Side-chain requirements for a minibinder against flagellar FliJ

An exposed helical surface poses an awkward chemical problem. At this site on the bacterial flagellar protein FliJ, aromatic and aliphatic side chains lie among glutamines and charged residues. A binder must cover the nonpolar groups while leaving their polar neighbours either hydrated or supplied with new partners.

The target sequence is: MANADPLLLVLKLANDAEEQAALLLKSAQLECQKRLNQLSALNNYRLDYMKQMQSQQGQAISANHYHQFHRFIRQIDDAIIQQHRVVADGEMQKDYRQQHWLEKQKKRKAVELLLASKEKKRQVVEQKREQKMTDEFASQQFFRRHQR

The starting binder, of 88 residues, is: MSLKEYLEKLLEELEEIAETSKSEEEMRRRVEKLVEKAIKELIKKYGIDPEEVDKGYSEVEKYLKSGNARLGVIAFRQFLAPLLFQAQ

Modelled complex:
Amino acid sequence: MANADPLLLVLKLANDAEEQAALLLKSAQLECQKRLNQLSALNNYRLDYMKQMQSQQGQAISANHYHQFHRFIRQIDDAIIQQHRVVADGEMQKDYRQQHWLEKQKKRKAVELLLASKEKKRQVVEQKREQKMTDEFASQQFFRRHQR
Amino acid sequence: MSLKEYLEKLLEELEEIAETSKSEEEMRRRVEKLVEKAIKELIKKYGIDPEEVDKGYSEVEKYLKSGNARLGVIAFRQFLAPLLFQAQ
């Protein structure tokens, strides 16, 4: 009896697991991209704000206004520091998902090799049977022709 | 209240939210409430261009939905900054 049915179920489960892992990896990749975009936005806000301060360089500015500018720059810089940590955490989660996906891919490929090996063995057995039948047929045709 | 005085009040309230919120969720809720009130007043009471206000609001809401309320605070302060400079 052929037992390919259990391996086919195992392959389907391995395929499903690999696809699920791939979706999780894609989600982590998009999150990393989003976090990097947010870091870029913070850097752009800082640059734009510094340009605004420079454009007002010849003007009288109150002490209160000057302190507000310095407090906002500090606030942006603190956010940039925190965003670097957020990006680093996202990269760690992406790396974890990539390793998990590679693990599932390896398992799927192993099951495919087992199925291919079983199919090759089946084909060898069937080819031997077909050759045997062909040899018996040719032998019978030869004896009939030369018998009498 | 003049536009300048109102904007200065908003900046102070944003600073207080950023410094006193104990969690990301608390900061997000407080910022969202303040910004929603502020955009209505900027349009209706102070006549700021609704298209300009919507653009600034959309940027803030994007960051709030992504779970980065601190970036939302900064984005709104950056939106308010040119309005304050013009409100001499």
């Amino acid at each position: 009896m052929a037992n390919a049915d259990p391996l086919l179920l195992v392959l389907k489960l391995a395929n499903d697991a690999e696809e699920q892992a791939a979706l999780l990896l894609k989600s982590a990749q998009l999150e990393c991209q989003k976090r990097l975009n947010q870091l870029s936005a913070l850097n752009n806000y800082r640059l734009d704000y510094m340009k605004q301060m420079q454009s007002q360089q010849g003007q009288a500015i109150s002490a209160n206004h000057y302190h507000q500018f310095h407090r906002f720059i500090r606030q942006i810089d603190d956010a940039i520091i925190q965003q670097h940590r957020v990006v680093a955490d996202g990269e760690m989660q992406k790396d974890y998902r990539q390793q998990h996906w590679l693990e599932k891919q390896k398992k799927r490929k192993a099951v495919e090799l087992l199925l291919a090996s079983k199919e090759k063995k089946r084909q060898v057995v069937e080819q031997k049977r077909e050759q045997k039948m062909t040899d018996e047929f040719a032998s019978q045709q030869f004896f009939r022709r030369h018998q009498r | 209240m003049s536009l300048k005085e109102y904007l200065e009040k908003l900046l102070e309230e944003l600073e207080e939210i950023a410094e006193t919120s104990k969690s990301e969720e608390e900061m997000r809720r407080r910022v969202e409430k303040l910004v929603e009130k502020a955009i209505k007043e900027l349009i209706k009471k102070y006549g700021i261009d609704p298209e300009e206000v919507d653009k600034g609001y959309s940027e803030v809401e994007k960051y709030l939905k992504s779970g980065n309320a601190r970036l939302g605070v900064i984005a709104f302060r950056q939106f308010l900054a040119p309005l304050l400079f013009q409100a001499q």

Nothing here has been assayed, and all structures and effects on binding are a model's predictions.

In the starting complex, binder helix 4 runs along the site, with Leu71 and Ile74 against target Leu42 and Tyr45, and Phe85 farther along beside target His65. Helix 3 and the following loop meet target Gln38, while helix 1 reaches target Arg71. Each mutant is made from, and compared with, the best design so far, called the reference. Initially this is the starting binder.

(1) Pro82→Gln + Phe85→Gln leaves computed binding about level. In helix 4, binder residue 82 only grazes target Gln52, whether as proline or glutamine. Binder Phe85 rests against target Gln52, Gln56 and His65, whereas its replacement hydrogen-bonds to target Ser55. Elsewhere, binder Glu59, Tyr63 and Arg70 lose their respective contacts with target Tyr45, Gln38 and Ala79. The contacts do not explain why these losses cost so little, and neither change is kept.

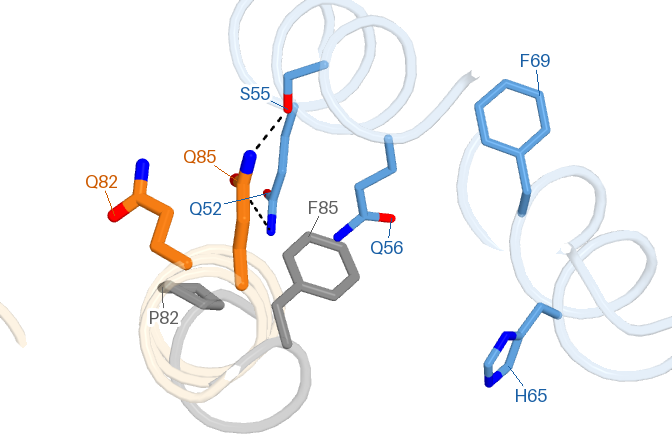
Pro82→Gln + Phe85→Gln, with old side chains in gray, new ones in orange, and target Gln52, Ser55, Gln56, His65 and Phe69 in blue. Here and below, any dashes link polar atoms that lie close in one sampled model; only those that persist from model to model count as bonds in the text.

(2) Tyr63→Leu is strongly disfavored by the calculation. The binder tyrosine, in helix 3, lies against target Gln38 and Tyr45; with leucine, the model cannot place the binder reliably. Leucine has less reach and lacks both ring and hydroxyl, so it may be a poor match for a surface made of an amide and a phenol. Tyr63 stays.

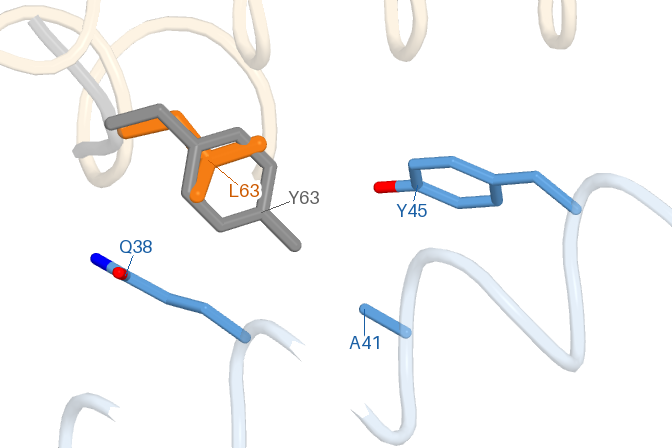
Tyr63→Leu beside target Gln38, Ala41 and Tyr45.

(3) With Arg77→Val, computed binding goes down sharply. In the reference, this helix 4 arginine leans on target Phe72 and hydrogen-bonds to target Gln75. The mutant has no dependable bound arrangement and is discarded. A short, β-branched valine probably cannot cover the target ring as arginine does, and it is also less suited to a helix.

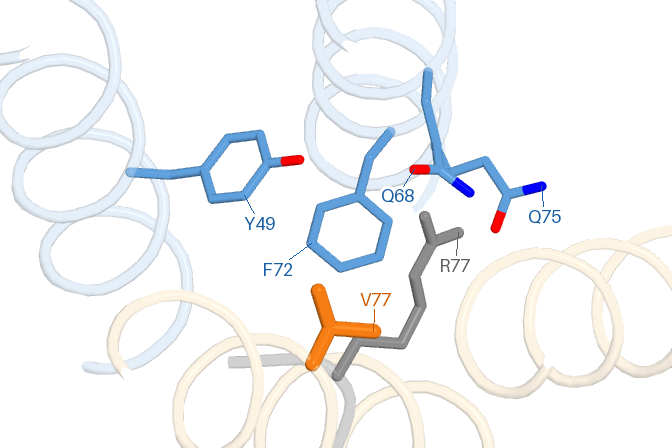
Arg77→Val with target Tyr49, Gln68, Phe72 and Gln75.

(4) The calculation heavily disfavors Glu15→Arg. Binder Glu15 forms a salt bridge from helix 1 to target Arg71, and after the change the binder's position becomes uncertain. The likely cause is that an attractive pair gives way to neighbouring positive charges. The reference stands.

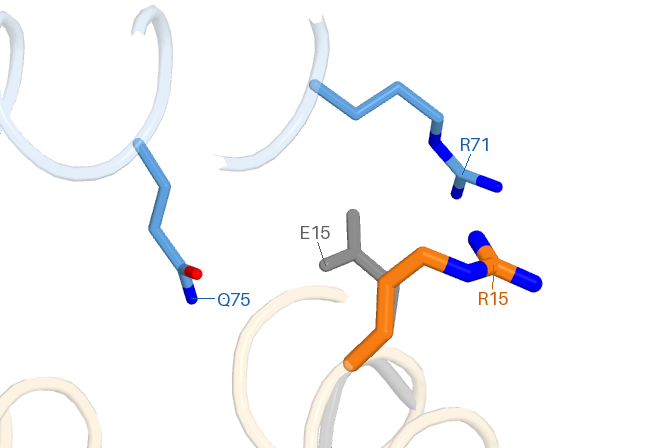
Glu15→Arg, overlaid on the reference pose, near target Arg71 and Gln75.

(5) Glu15→Lys also sends computed binding far down. Lysine cannot replace the salt bridge to target Arg71, and again no well-defined complex emerges. Since differently shaped cations give the same result, charge is a more plausible explanation than shape, although lost attraction cannot be separated from added repulsion. The glutamate is retained.

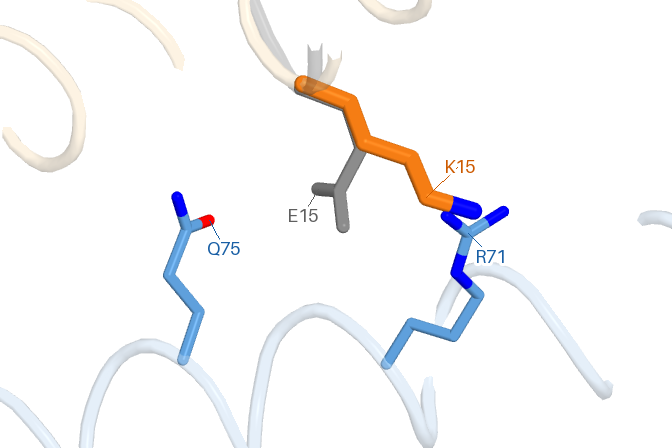
Glu15→Lys, superposed on the reference pose, with target Arg71 and Gln75.

(6) Tyr57→Arg + Glu59→Tyr is disfavored by a wide margin in the calculation. Both positions are in binder helix 3, where Tyr57 has no persistent target contact and Glu59 hydrogen-bonds to target Tyr45. The mutant cannot be positioned with confidence and is set aside. Loss of that bond could be responsible, as could an effect of Arg57 on the binder's own fold.

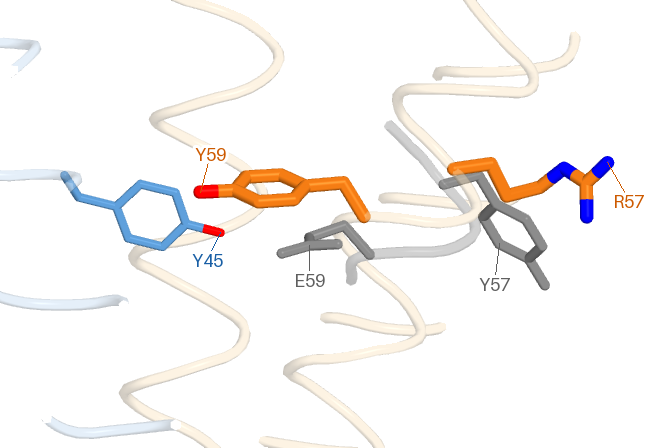
Tyr57→Arg + Glu59→Tyr, overlaid on the reference pose, with target Tyr45.

(7) For Leu71→Glu + Phe85→Leu, computed binding drops steeply. Binder Leu71 nestles against target Gln38, Leu42 and Tyr45, and binder Phe85 against target Gln52, Gln56 and His65; the mutant's contacts cannot be assigned reliably. Burying a carboxylate in place of leucine is the likelier fault, given that position 85 tolerates glutamine in mutant 1, but the changes are not separated. Neither is adopted.

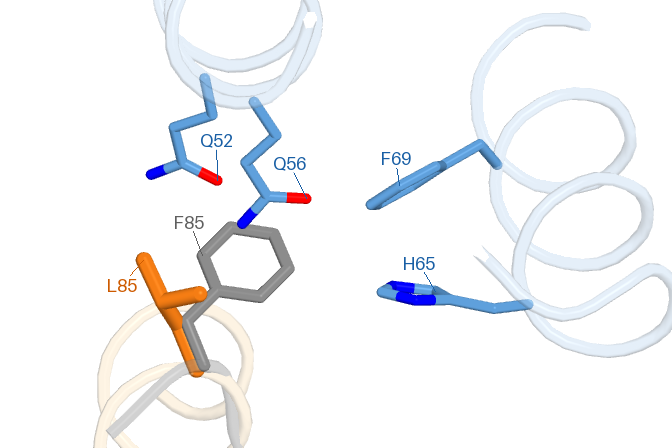
Phe85→Leu, superposed on the reference pose, among target Gln52, Gln56, His65 and Phe69.

(8) Glu59→Tyr alone is strongly disfavored by the calculation. The carboxylate that accepts a hydrogen bond from target Tyr45 is gone, and no trustworthy placement remains. This change is thus sufficient for a loss like that of mutant 6, though it does not show Tyr57→Arg to be harmless. A bulky phenol presumably cannot reproduce the geometry of the glutamate, which stays.

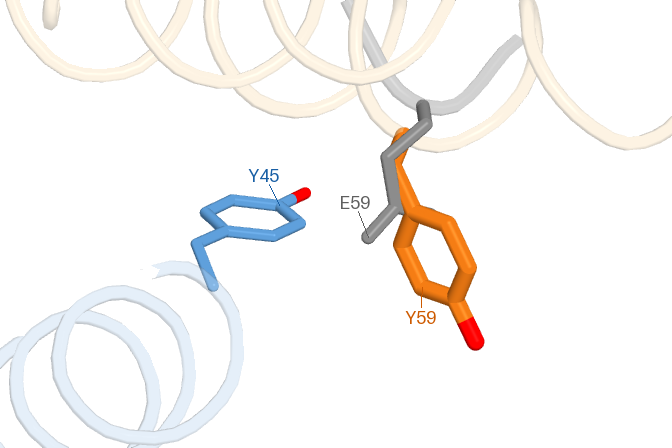
Glu59→Tyr, overlaid on the reference pose, beside target Tyr45.

(9) Computed binding goes down with Ala18→His + Arg77→Trp. In binder helix 1, His18 reaches target Gln75, where alanine has no lasting contact. Binder Trp77 still touches target Phe72 but lacks the arginine's hydrogen bond to target Gln75. The lost bond, the bulk of the indole or crowding by the new histidine could each contribute. The reference is unchanged.

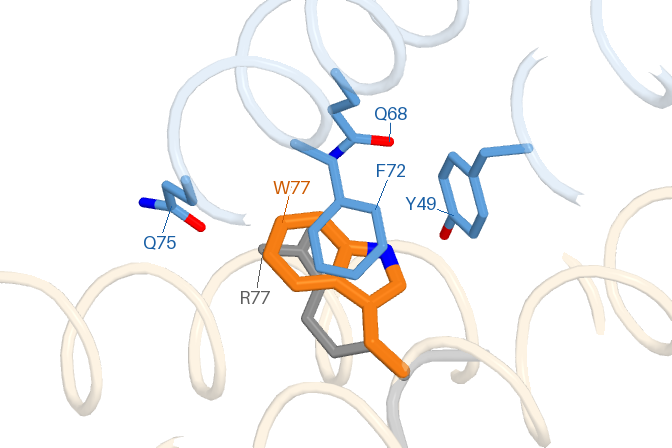
Arg77→Trp with target Tyr49, Gln68, Phe72 and Gln75.

(10) Computed binding goes up with Glu12→Asp + Gln78→Val. Binder residue 12, in helix 1, makes no steady contact with FliJ in either form. In helix 4, Gln78 meets target Tyr45, whereas valine also engages target Phe72. Binder Asn68 additionally settles against target Gln38 as binder Tyr63 leaves it. A compact nonpolar group plausibly suits the aromatic patch better than an amide, although the valine is not tested alone. Both changes enter the reference.

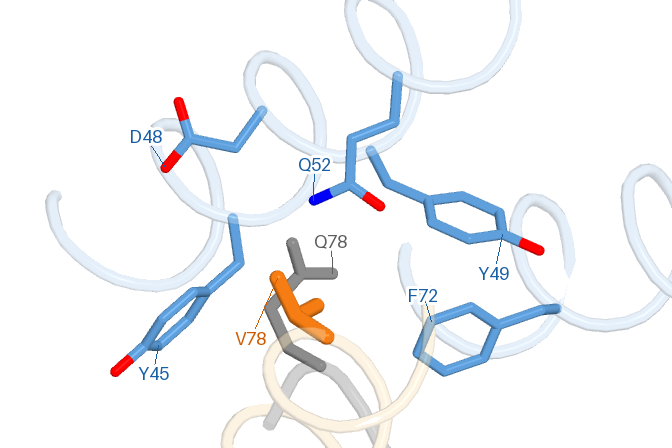
Gln78→Val among target Tyr45, Asp48, Tyr49, Gln52 and Phe72.

(11) Ser66→Pro + Ala75→Arg brings a large fall in computed binding. Binder Ser66, in helix 3, has a backbone hydrogen bond with target Lys34 and also bonds to target Gln38, while binder Ala75 sits against target Tyr45. No convincing complex is predicted, and the pair is dropped. Proline may distort the helix, and arginine may not fit a space occupied by a methyl group; either could suffice.

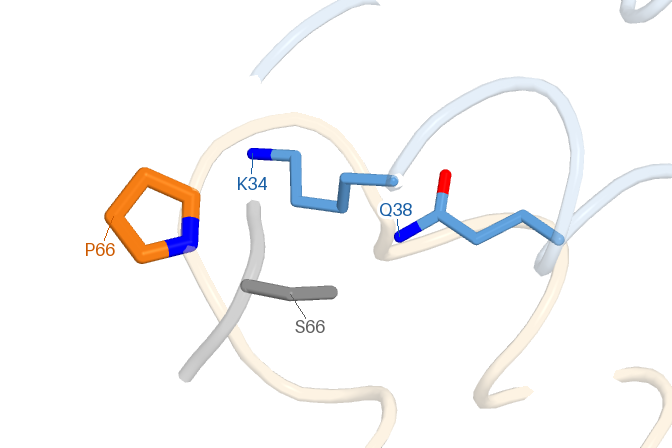
Ser66→Pro, superposed on the reference pose, with target Lys34 and Gln38.

(12) The calculation strongly disfavors Leu71→Ala + Gln88→Gly. In the reference, binder Leu71 covers target Gln38, Leu42 and Tyr45, and the terminal Gln88 touches and hydrogen-bonds to target His65. Trimming both leaves the binding mode unresolved. Together with mutant 7, this suggests a need for nonpolar bulk at position 71, though each case includes another change. Both original residues remain.

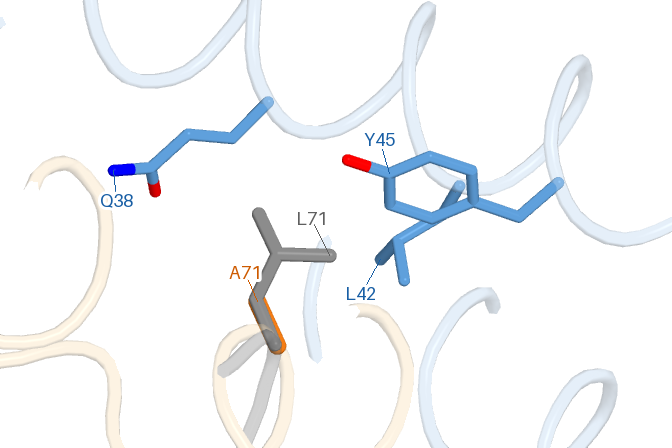
Leu71→Ala facing target Gln38, Leu42 and Tyr45.

(13) Arg77→His + Leu84→Tyr is favored by the calculation. Binder His77 preserves the contact with target Phe72 while giving up the hydrogen bond to target Gln75, so that bond appears dispensable here. Farther along helix 4, Tyr84 lies against target His65, whereas leucine has no regular partner. Contacts between rings may help at both positions, but the credit cannot be divided. This mutant becomes the reference.

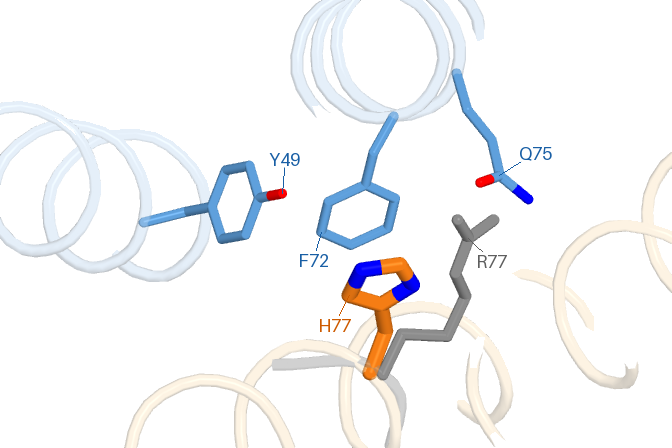
Arg77→His beside target Tyr49, Phe72 and Gln75.

(14) After His77→Asn, computed binding goes down greatly. Both residues touch target Phe72, so the contacts alone do not explain the loss. One inference is that this position needs a broad surface against the target ring, which histidine and arginine offer and the smaller asparagine and valine do not. The tryptophan in mutant 9 cautions that size may not be enough. Histidine is kept.

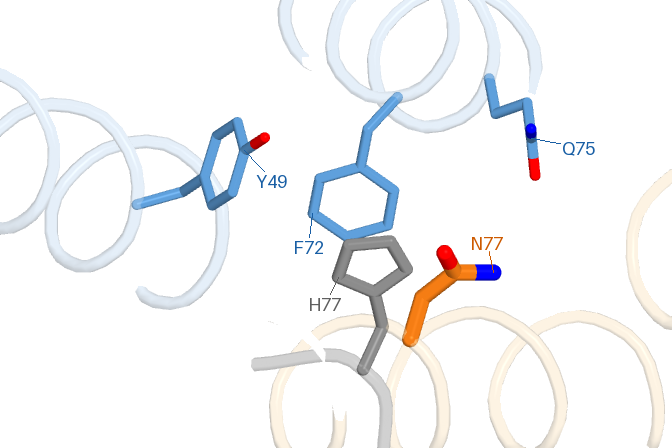
His77→Asn beside target Tyr49, Phe72 and Gln75.

(15) Ser66→Glu raises computed binding. Like serine in the current reference, the glutamate contacts target Lys34 and hydrogen-bonds to target Gln38. It also shows a backbone hydrogen bond with that lysine, as serine does in an earlier reference. A negative charge near the lysine may be helpful, as may glutamate's greater helix propensity, although no salt bridge is seen. The change is carried forward.

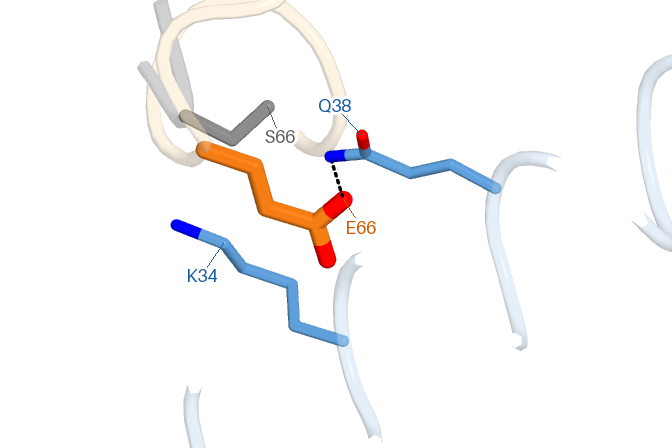
Ser66→Glu with target Lys34 and Gln38.

(16) Glu19→Lys makes no appreciable difference to computed binding. Neither side chain at this helix 1 position engages the target consistently. The contrast with binder Glu15 suggests that charge reversal matters where it breaks a specific pairing, more than through the helix's overall charge. The reference keeps Glu19.

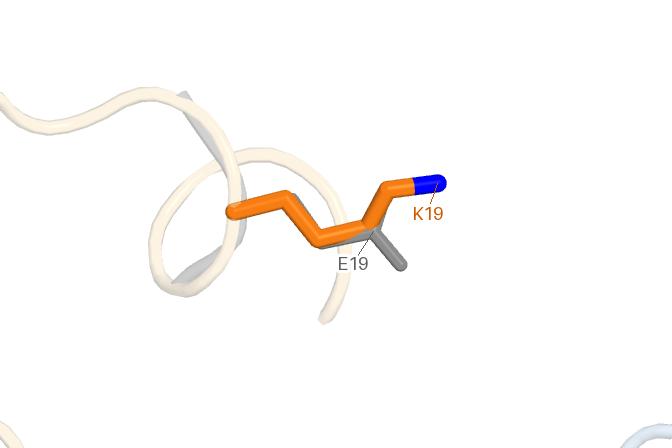
Glu19→Lys, with no target residue near enough to be drawn.

(17) Ala81→Gly is neither favored nor disfavored by the calculation. The helix 4 alanine touches target Tyr49, while glycine merely brushes target Gln52. Binder Leu71 gains contact with target Ala41, and binder Val78 gains a backbone hydrogen bond with target Gln52, from which binder Phe85 withdraws. These gains and losses may roughly cancel, and alanine stays.

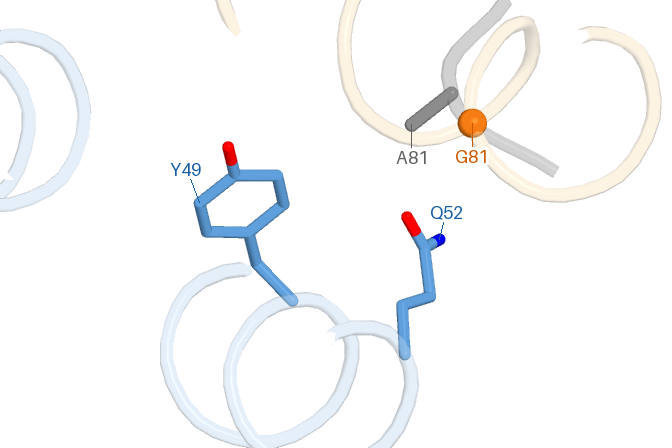
Ala81→Gly near target Tyr49 and Gln52.

(18) With Lys4→Ala + Ala81→Gly, computed binding is essentially unchanged. Binder residue 4, in helix 1, has no stable target contact before or after, and Gly81 again trades target Tyr49 for a glancing approach to target Gln52. Binder Glu8 now hydrogen-bonds to target Asn64, while binder Val78 meets target Asp48 and forms a backbone hydrogen bond with target Gln52. Added contacts evidently need not improve the prediction. Neither change is retained.

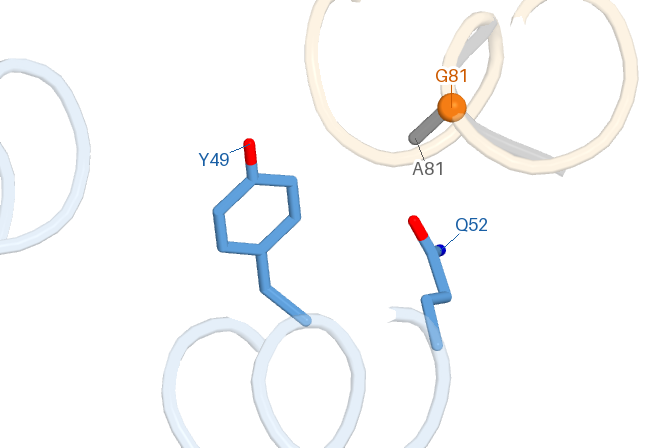
Ala81→Gly in the double mutant, with target Tyr49 and Gln52.

The best design overall is mutant 15, which carries Glu12→Asp + Ser66→Glu + Arg77→His + Gln78→Val + Leu84→Tyr. The calculation favors it greatly over the starting binder and predicts its interface with confidence.

Its sequence is: MSLKEYLEKLLDELEEIAETSKSEEEMRRRVEKLVEKAIKELIKKYGIDPEEVDKGYSEVEKYLKEGNARLGVIAFHVFLAPLYFQAQ

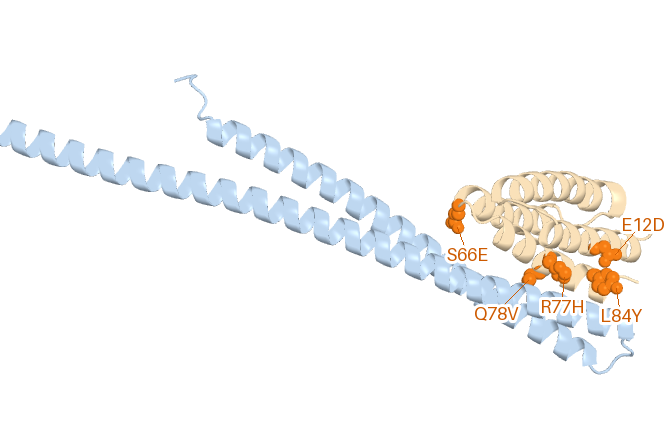
The whole final complex, with the target in pale blue, the binder in pale orange and side chains that differ from the start as orange spheres.

Against this face of FliJ, the predictions favor a binder helix that covers target Leu42, Tyr45, Phe72 and Ile76 with closely fitting nonpolar groups. Binder Leu71, Ile74, Ala75 and Val78 supply them, although Ile74 is never varied and the others are changed only in pairs. Beside this core, the favored design puts histidine at 77 against target Phe72, and tyrosine at 84 where it can touch and hydrogen-bond to target His65.

Around the core, the predictions favor matched polar groups on the binder: glutamate at 15 for target Arg71, glutamate at 59 and tyrosine at 63 for target Tyr45, and glutamate at 66 for target Lys34 and Gln38. Binder Asn68, also unvaried, adds hydrogen bonds to target Gln38 and Gln83. Binder positions 4, 19, 81, 82 and 85 appear more forgiving. The predictions weigh most clearly against a positive charge at 15, tyrosine at 59, leucine at 63, and valine or asparagine at 77. On the weaker evidence of paired changes, they also discourage charging or shrinking Leu71, placing proline at 66, and crowding position 75 with arginine.